# Nanobody mutations against an Actinomycetes anti-sigma factor antagonist

A loop phenylalanine is the only aromatic residue at this site on the anti-sigma factor antagonist from Actinomycetes. Nearby, one helical stretch presents leucines and arginines, and another a cluster of valines.

Target, possibly one domain of the protein: MGGYELAFTMRERVAGGAITIELVGEIDILAEQQLGPRIEALAGRCRADLVIDLRGVTFLDASGLRLLLRARNRAVRCGGRLRVVRGGPRVTKVFRVVQLEAAFSWLDAPPGTGVPCGPRDGSVPA

Starting nanobody: QVQLQESGGGSVQAGGSLKLSCAASGRSFSFDIQGWFRQAPGQDREFVATIFLEGTPFYADSVKGRFTISRDNAKNTGYLQMNSLKPEDTAVYYCAAYGLEGSSSFLEYGYWGQGTQVTVSS

Computed backbone of the complex, before any changes:
Amino acid sequence: MGGYELAFTMRERVAGGAITIELVGEIDILAEQQLGPRIEALAGRCRADLVIDLRGVTFLDASGLRLLLRARNRAVRCGGRLRVVRGGPRVTKVFRVVQLEAAFSWLDAPPGTGVPCGPRDGSVPA
Amino acid sequence: QVQLQESGGGSVQAGGSLKLSCAASGRSFSFDIQGWFRQAPGQDREFVATIFLEGTPFYADSVKGRFTISRDNAKNTGYLQMNSLKPEDTAVYYCAAYGLEGSSSFLEYGYWGQGTQVTVSS
């Protein structure tokens, strides 16, 4: 059993007073399990201003949607907010089909598109 | 072939309770997501609550603490317990279900019921 090749990655950066989480690749049950704890921890900070960027997401299923809803609800419960940068048409269709698009606050680009503060490696595993 | 049937709607006084049911007709199917939505006259359809197959629920802020969504996977039936009802809760309530034939890569379609009227008088 060699090392795992992950179909997803996550990068965090601070810009415009918000923490932006860039998700890349396939956001499914494995992504929820591995990324969920960190995302929910960030959403649980007092008055967190959290942005989830879906522009690099190639696949989103029920598990991915659950991750986003859980993070949104935690941010709101802790006095903060969660906004979502709109992904591609297939990903956006998931929200439209389940009619939860209005449950999220949408952006076309992350806030403060200036110089990021030291991004981590965002490569998609092969 | 698959149809959703809402039941349990009706008229109640403010502060009262109702329990809505959403049954999938025909065959036993598992759906990944079951949801409730509502539409008052002259308003857009509004998200109320959703519940995932494993039981994780999510609620609109306007109903949290008053409404409880649940599901009985063996009966292919979802429920919405509505307590402490307010006149503002008056609407047609729709159930929806998504992913009924297992996980689709993209949740390509959903099933919707015809709606059940809930009326809350002051």
């Amino acid at each position: 059993m060699g090392g795992y090749e992950l179909a997803f990655t996550m990068r965090e950066r601070v810009a415009g007073g918000a923490i932006t989480i860039e998700l890349v690749g396939e956001i499914d049950i494995l992504a929820e399990q591995q990324l969920g704890p960190r995302i929910e921890a960030l959403a649980g900070r007092c008055r967190a201003d959290l942005v989830i960027d879906l522009r690099g997401v190639t696949f989103l299923d029920a598990s991915g949607l659950r991750l986003l809803l859980r993070a949104r609800n935690r941010a709101v419960r802790c006095g903060g907010r969660l906004r979502v940068v709109r992904g591609g048409p297939r990903v956006t269709k998931v929200f439209r089909v389940v009619q939860l698009e209005a449950a999220f606050s949408w952006l076309d680009a992350p806030p403060g598109t200036g110089v990021p503060c030291g991004p981590r490696d965002g490569s998609v595993p092969a | 072939q698959v149809q959703l049937q809402e039941s349990g709607g009706g008229s109640v006084q403010a502060g009262g309770s109702l329990k809505l049911s959403c049954a999938a007709s025909g065959r036993s199917f598992s759906f990944d997501i079951q949801g409730w939505f509502r539409q008052a006259p002259g308003q857009d359809r509004e998200f109320v609550a959703t519940i995932f197959l494993e039981g994780t629920p999510f609620y609109a802020d306007s109903v949290k603490g008053r409404f409880t969504i649940s599901r009985d996977n063996a009966k292919n039936t979802g429920y919405l317990q509505m307590n402490s009802l307010k006149p503002e809760d008056t609407a047609v309530y729709y159930c929806a279900a998504y992913g009924l034939e297992g996980s689709s890569s993209f949740l390509e379609y959903g099933y919707w019921g015809q709606g059940t009227q809930v009326t809350v008088s002051s």

Every structure and outcome here is computed, and none has been confirmed by experiment. Numbering runs sequentially along each chain, without an antibody scheme. Each mutant is built on and compared with the reference, the best design so far.

Mutant 1. The binder receives F52E, F106W and Y109M. In CDR2, F52 rests against target A62, R66 and L69; in CDR3, F106 meets target F59 and R90, and Y109 grazes V97. The mutant is predicted to bind worse. No reliable pose emerges, though a charge beside target L69 is a plausible cost.

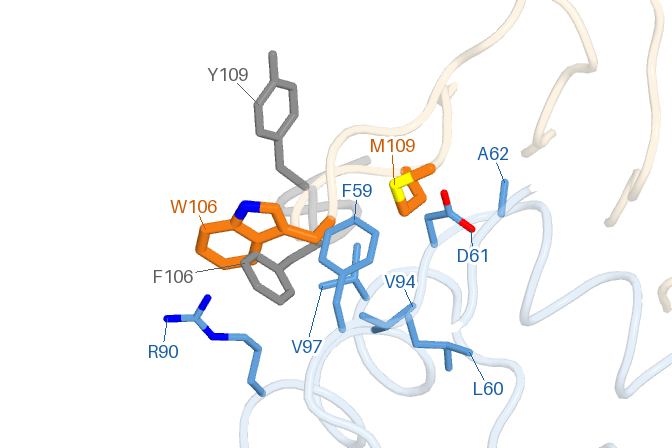
F106W and Y109M near target F59, R90 and V97, with old side chains gray, new ones orange and target residues blue. The close-ups each come from a single predicted structure, whose polar contacts are dashed; the text follows the consensus of the predictions, so the two can differ.

Mutant 2. T56S, F106R and E108W come together. Binder T56 touches target R66 and hydrogen-bonds to R70, F106 lies against target F59 and R90, and E108 only brushes K93 and V97. This combination is predicted to bind better and becomes the reference. In a shifted pose, S56 keeps the hydrogen bond, while R106 retains target F59 and adds a salt bridge to E26. W108 hydrogen-bonds to the target's L60 backbone and covers its D61, A62, V94, V97 and V98. Burying the indole probably helps, but the three effects cannot be separated.

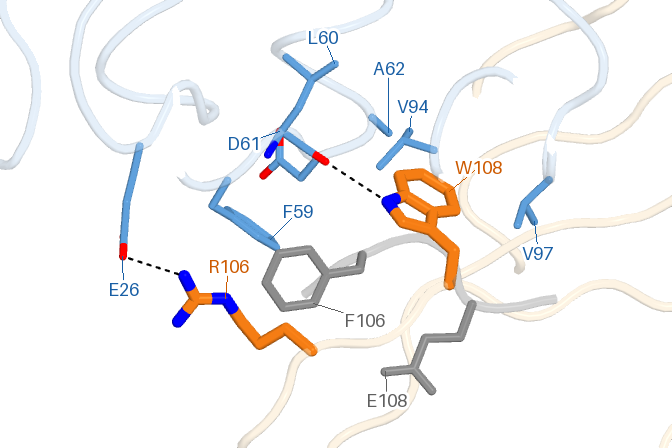
E108W and F106R with target E26, F59, L60, V94 and V97.

Mutant 3. The mutations are I33T, F52Q and F58Y. Binder I33 in CDR1 contacts target A62, F52 spans A62, L65, R66 and L69, and F58 in CDR2 meets L69, R70 and N73. Predicted binding is far worse. The new contacts are uncertain, but each replacement adds polarity, which may suit this partly hydrophobic helix poorly.

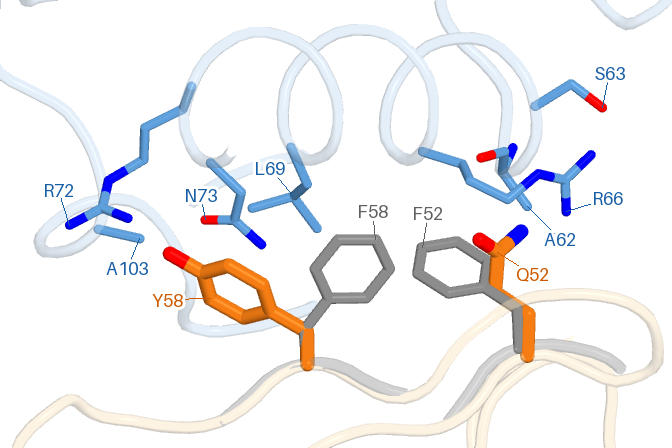
F58Y and F52Q, overlaid on the earlier pose, near target A62, R66, L69 and N73.

Mutant 4. Y98F removes the hydroxyl from a CDR3 ring lying against target V97 and V98. The mutant is predicted to bind far better and is carried forward. F98 touches the same valines, and binder I33 loses target A62, so the contacts do not explain the gain. Perhaps the hydroxyl is costly to bury in nonpolar surroundings.

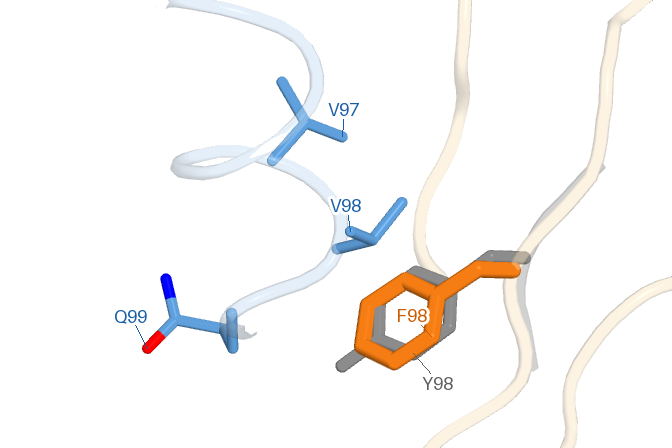
Y98F beside target V97, V98 and Q99.

Mutant 5. S56E, W108Y and Y109E alter the hydrogen bond to target R70, the indole reaching from the target's L60 backbone and L65 to its valines, and a faint contact with V97. The result is predicted to bind far worse. E56 forms a salt bridge with R70, but Y108 keeps only V94 and E109 has no lasting partner. Losing the indole's coverage likely outweighs the new charge pair.

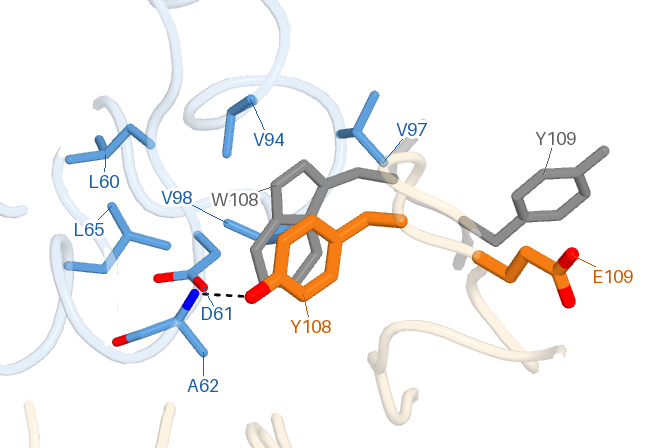
W108Y and Y109E with target L60, L65, V94, V97 and V98.

Mutant 6. This one combines S56D, F58M and F98Y. Binder S56 bonds to target R70, F58 lies along R66, L69, R70 and N73, and F98 covers V97 and V98. Binding is expected to be far worse. D56 pairs with both arginines, M58 touches target L69 and A103, and Y98 keeps the valines. The restored hydroxyl probably contributes, given mutant 4, as may the lost ring at 58.

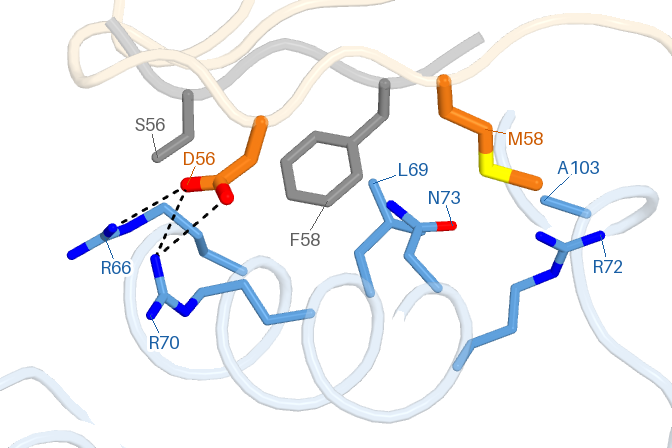
F58M and S56D with target R66, L69, R70 and A103.

Mutant 7. F58H, F98E and L100W replace the ring on the target's arginine-bearing helix, the ring on its V97 and V98, and a CDR3 leucine touching its F59 and D61. The mutant is predicted to bind far worse and cannot be placed with confidence. A carboxylate facing valines is one likely problem.

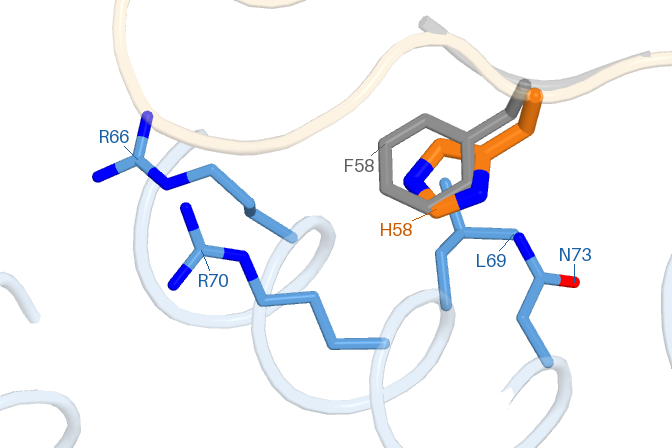
F58H, overlaid on the earlier pose, near target R66, L69, R70 and N73.

Mutant 8. E54F, F58P and R106Y are introduced. Binder E54 forms salt bridges with target R66 and R70, F58 lies on the same helix, and R106 engages target E26 and F59. Modelled binding is far worse, with no dependable pose. Removing both charged partners may hurt, and proline could distort the binder's backbone.

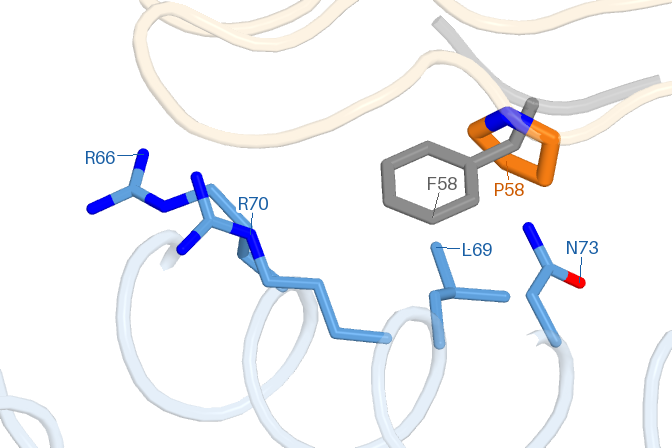
F58P, overlaid on the earlier pose, beside target R66, L69, R70 and N73.

Mutant 9. L100N, R106L and Y109L all fall in CDR3. Binder L100 touches target F59 and D61, R106 meets E26 and F59, and Y109 skims V97. This set is predicted to bind worse. N100 makes no consistent contact, L106 meets target R90 instead, and L109 remains marginal. A looser hold on the target's loops is the likely cause.

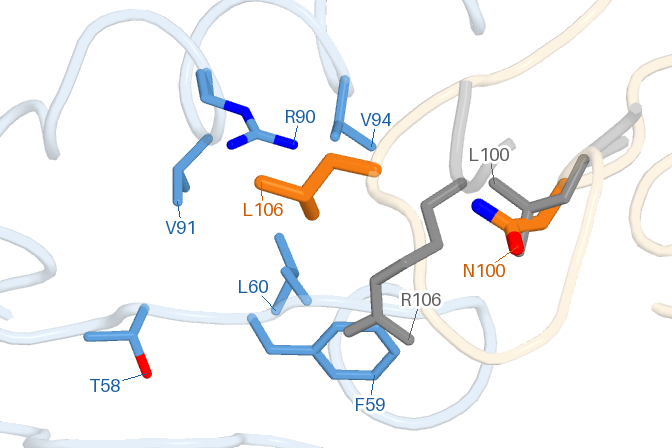
R106L and L100N near target F59, R90 and V94, with the old binder overlaid on the new pose.

Mutant 10. The binder takes I33L, S105K and L107E. Its I33 just reaches target L65, while S105 and L107 have no steady target partner. The mutant is predicted to bind better and becomes the reference. L33 brushes target L65 and L100, and neither K105 nor E107 engages the target steadily, so the contacts leave the gain unexplained.

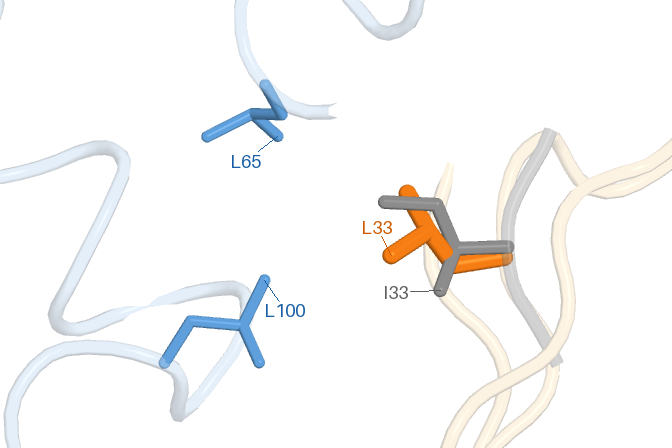
I33L with target L65 and L100.

Mutant 11. F52V, S56N and F58G change CDR2. Binder F52 and F58 together line the target helix from A62 to N73, and S56 now only grazes R66 and R70. The prediction is for far worse binding. The pose moves, V52 keeps only R66, and N56 and G58 scarcely reach the helix. Framework F47 loses target L100, and binder D61 loses its salt bridge to target R72. The two rings may therefore help position the whole binder.

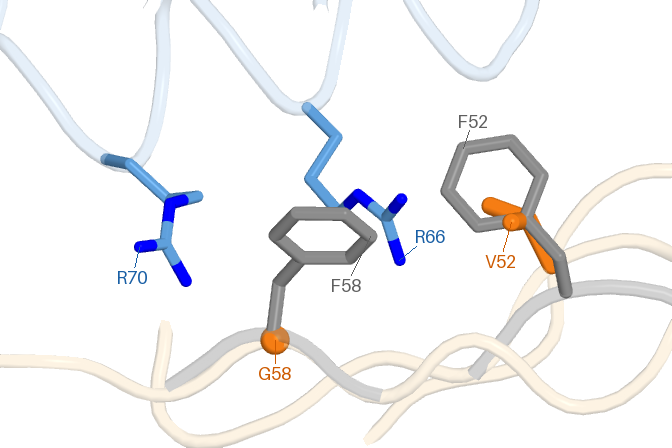
F52V and F58G near target R66 and R70, with the old binder overlaid on the new pose.

Mutant 12. F52Y adds a hydroxyl to the ring that contacts target A62, L65, R66 and L69. It is predicted to bind worse. Y52 hydrogen-bonds to the backbone of A62 and R66, but both it and binder W108 lose target L65. The new bonds apparently fail to repay the lost hydrophobic packing.

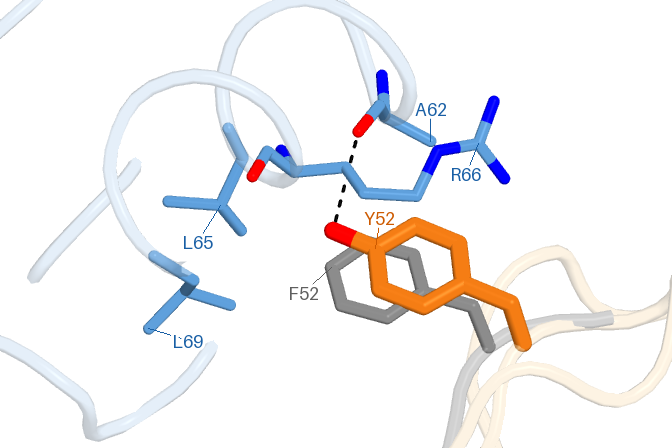
F52Y among target A62, L65, R66 and L69.

Mutant 13. F58Y, F98I and Y109L are combined. Binder F58 contacts target R66, L69, R70 and N73, F98 covers V97, V98 and Q99, and Y109 lightly meets V97. Together they give far worse predicted binding. Y58 sits against target L69, L100 and A103, I98 retains only V98, and L109 still skims V97. The relocated ring and the reduced cover of the valines could both matter.

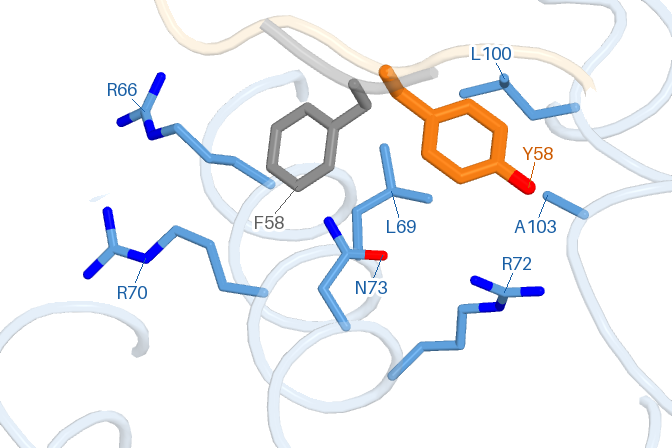
F58Y with target R66, L69, N73, L100 and A103.

Mutant 14. The mutations are E54D, R106K and W108R. Binder E54 pairs with target R66, R106 engages E26 and F59, and W108 spans the L60 loop and both helices. This mutant is predicted to bind far worse. D54 bridges to R66 and R70, but K106 finds no stable partner and R108 keeps only V97. Binder L100 picks up target A62, V94 and V98, seemingly a poor substitute for the indole.

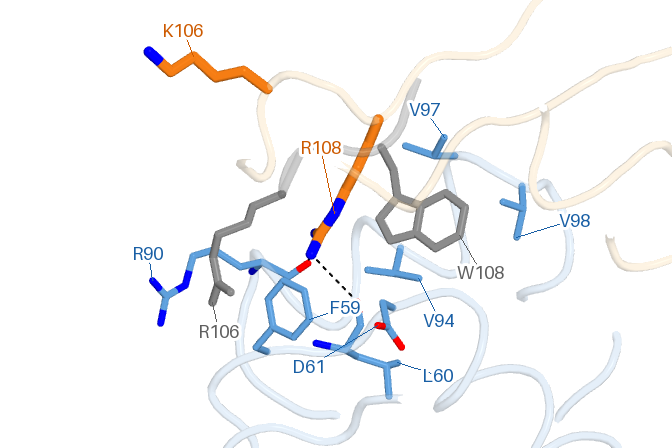
W108R and R106K with target F59, L60, V94, V97 and V98.

Mutant 15. F58E, R106F and W108I replace the ring along target R66 to N73, the partner of target E26 and F59, and the indole between the target's L60 and its valines. Computed binding is far worse. E58 touches L69 and hydrogen-bonds to N73, F106 keeps F59 without the salt bridge, and I108 reaches only V94 and V97. Hydrophobicity alone seems insufficient at 108, although any of the three mutations may contribute.

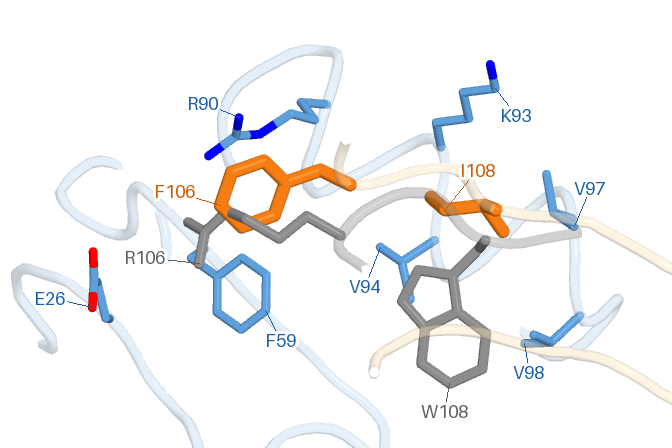
W108I and R106F with target E26, F59, V94 and V97.

Mutant 16. F52Q puts an amide in place of the ring on target A62, L65, R66 and L69. The mutant is predicted to bind far worse. Q52 hydrogen-bonds to R66 and the A62 backbone but leaves both leucines, while binder E54 and F58 lose target R66. The phenyl ring likely supports its neighbors' contacts as well as covering the leucines.

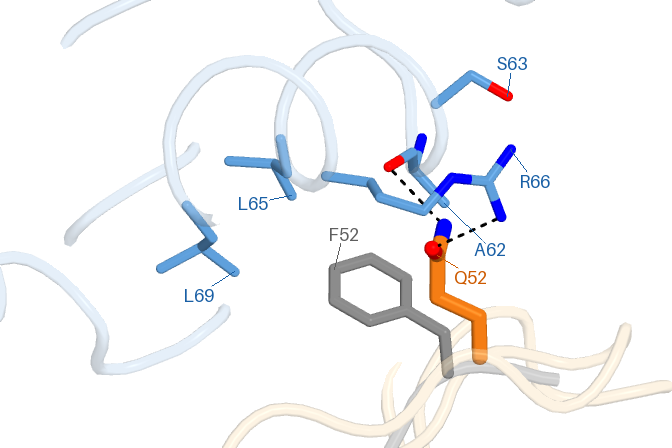
F52Q with target A62, L65, R66 and L69.

The best design is mutant 10, which is predicted to bind far better than the start and has a confidently modelled interface. It carries I33L, T56S, Y98F, S105K, F106R, L107E and E108W.

Final sequence: QVQLQESGGGSVQAGGSLKLSCAASGRSFSFDLQGWFRQAPGQDREFVATIFLEGSPFYADSVKGRFTISRDNAKNTGYLQMNSLKPEDTAVYYCAAFGLEGSSKREWYGYWGQGTQVTVSS

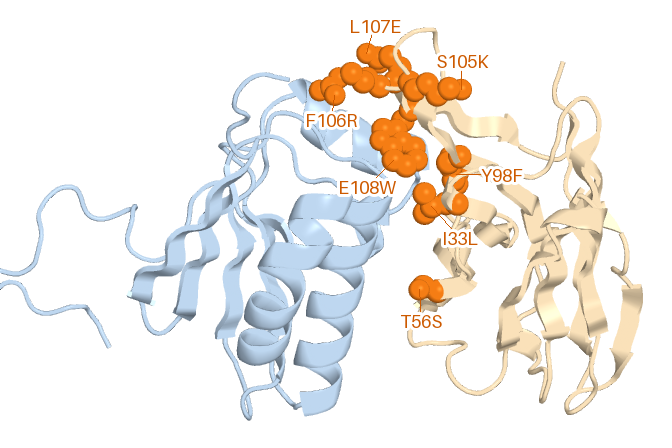
The final complex, with the target pale blue, the binder pale orange and side chains that differ from the start as orange spheres.

The predictions favor nonpolar rings on this target's helices. The clearest cases, each isolated by a single mutation, are binder F52 against target A62, L65, R66 and L69, and binder F98 against target V97 and V98. Combined mutations also support binder F58 along the arginine-bearing helix and W108, which covers the valines while bonding to the target's L60 backbone.

Around these rings, the favored design has complementary charges: binder R106, E54 and D61 pair with target E26, R66 and R72, respectively. Framework F37 and W112 meet target Q99, and F47 meets target L100, though no mutation tests them.

The predictions disfavor hydroxyls or other polar groups at binder 52 and 98 and, less directly, replacing F58 or shrinking W108. Extra hydrogen bonds and salt bridges do not rescue predicted binding in mutants that give up this aromatic packing.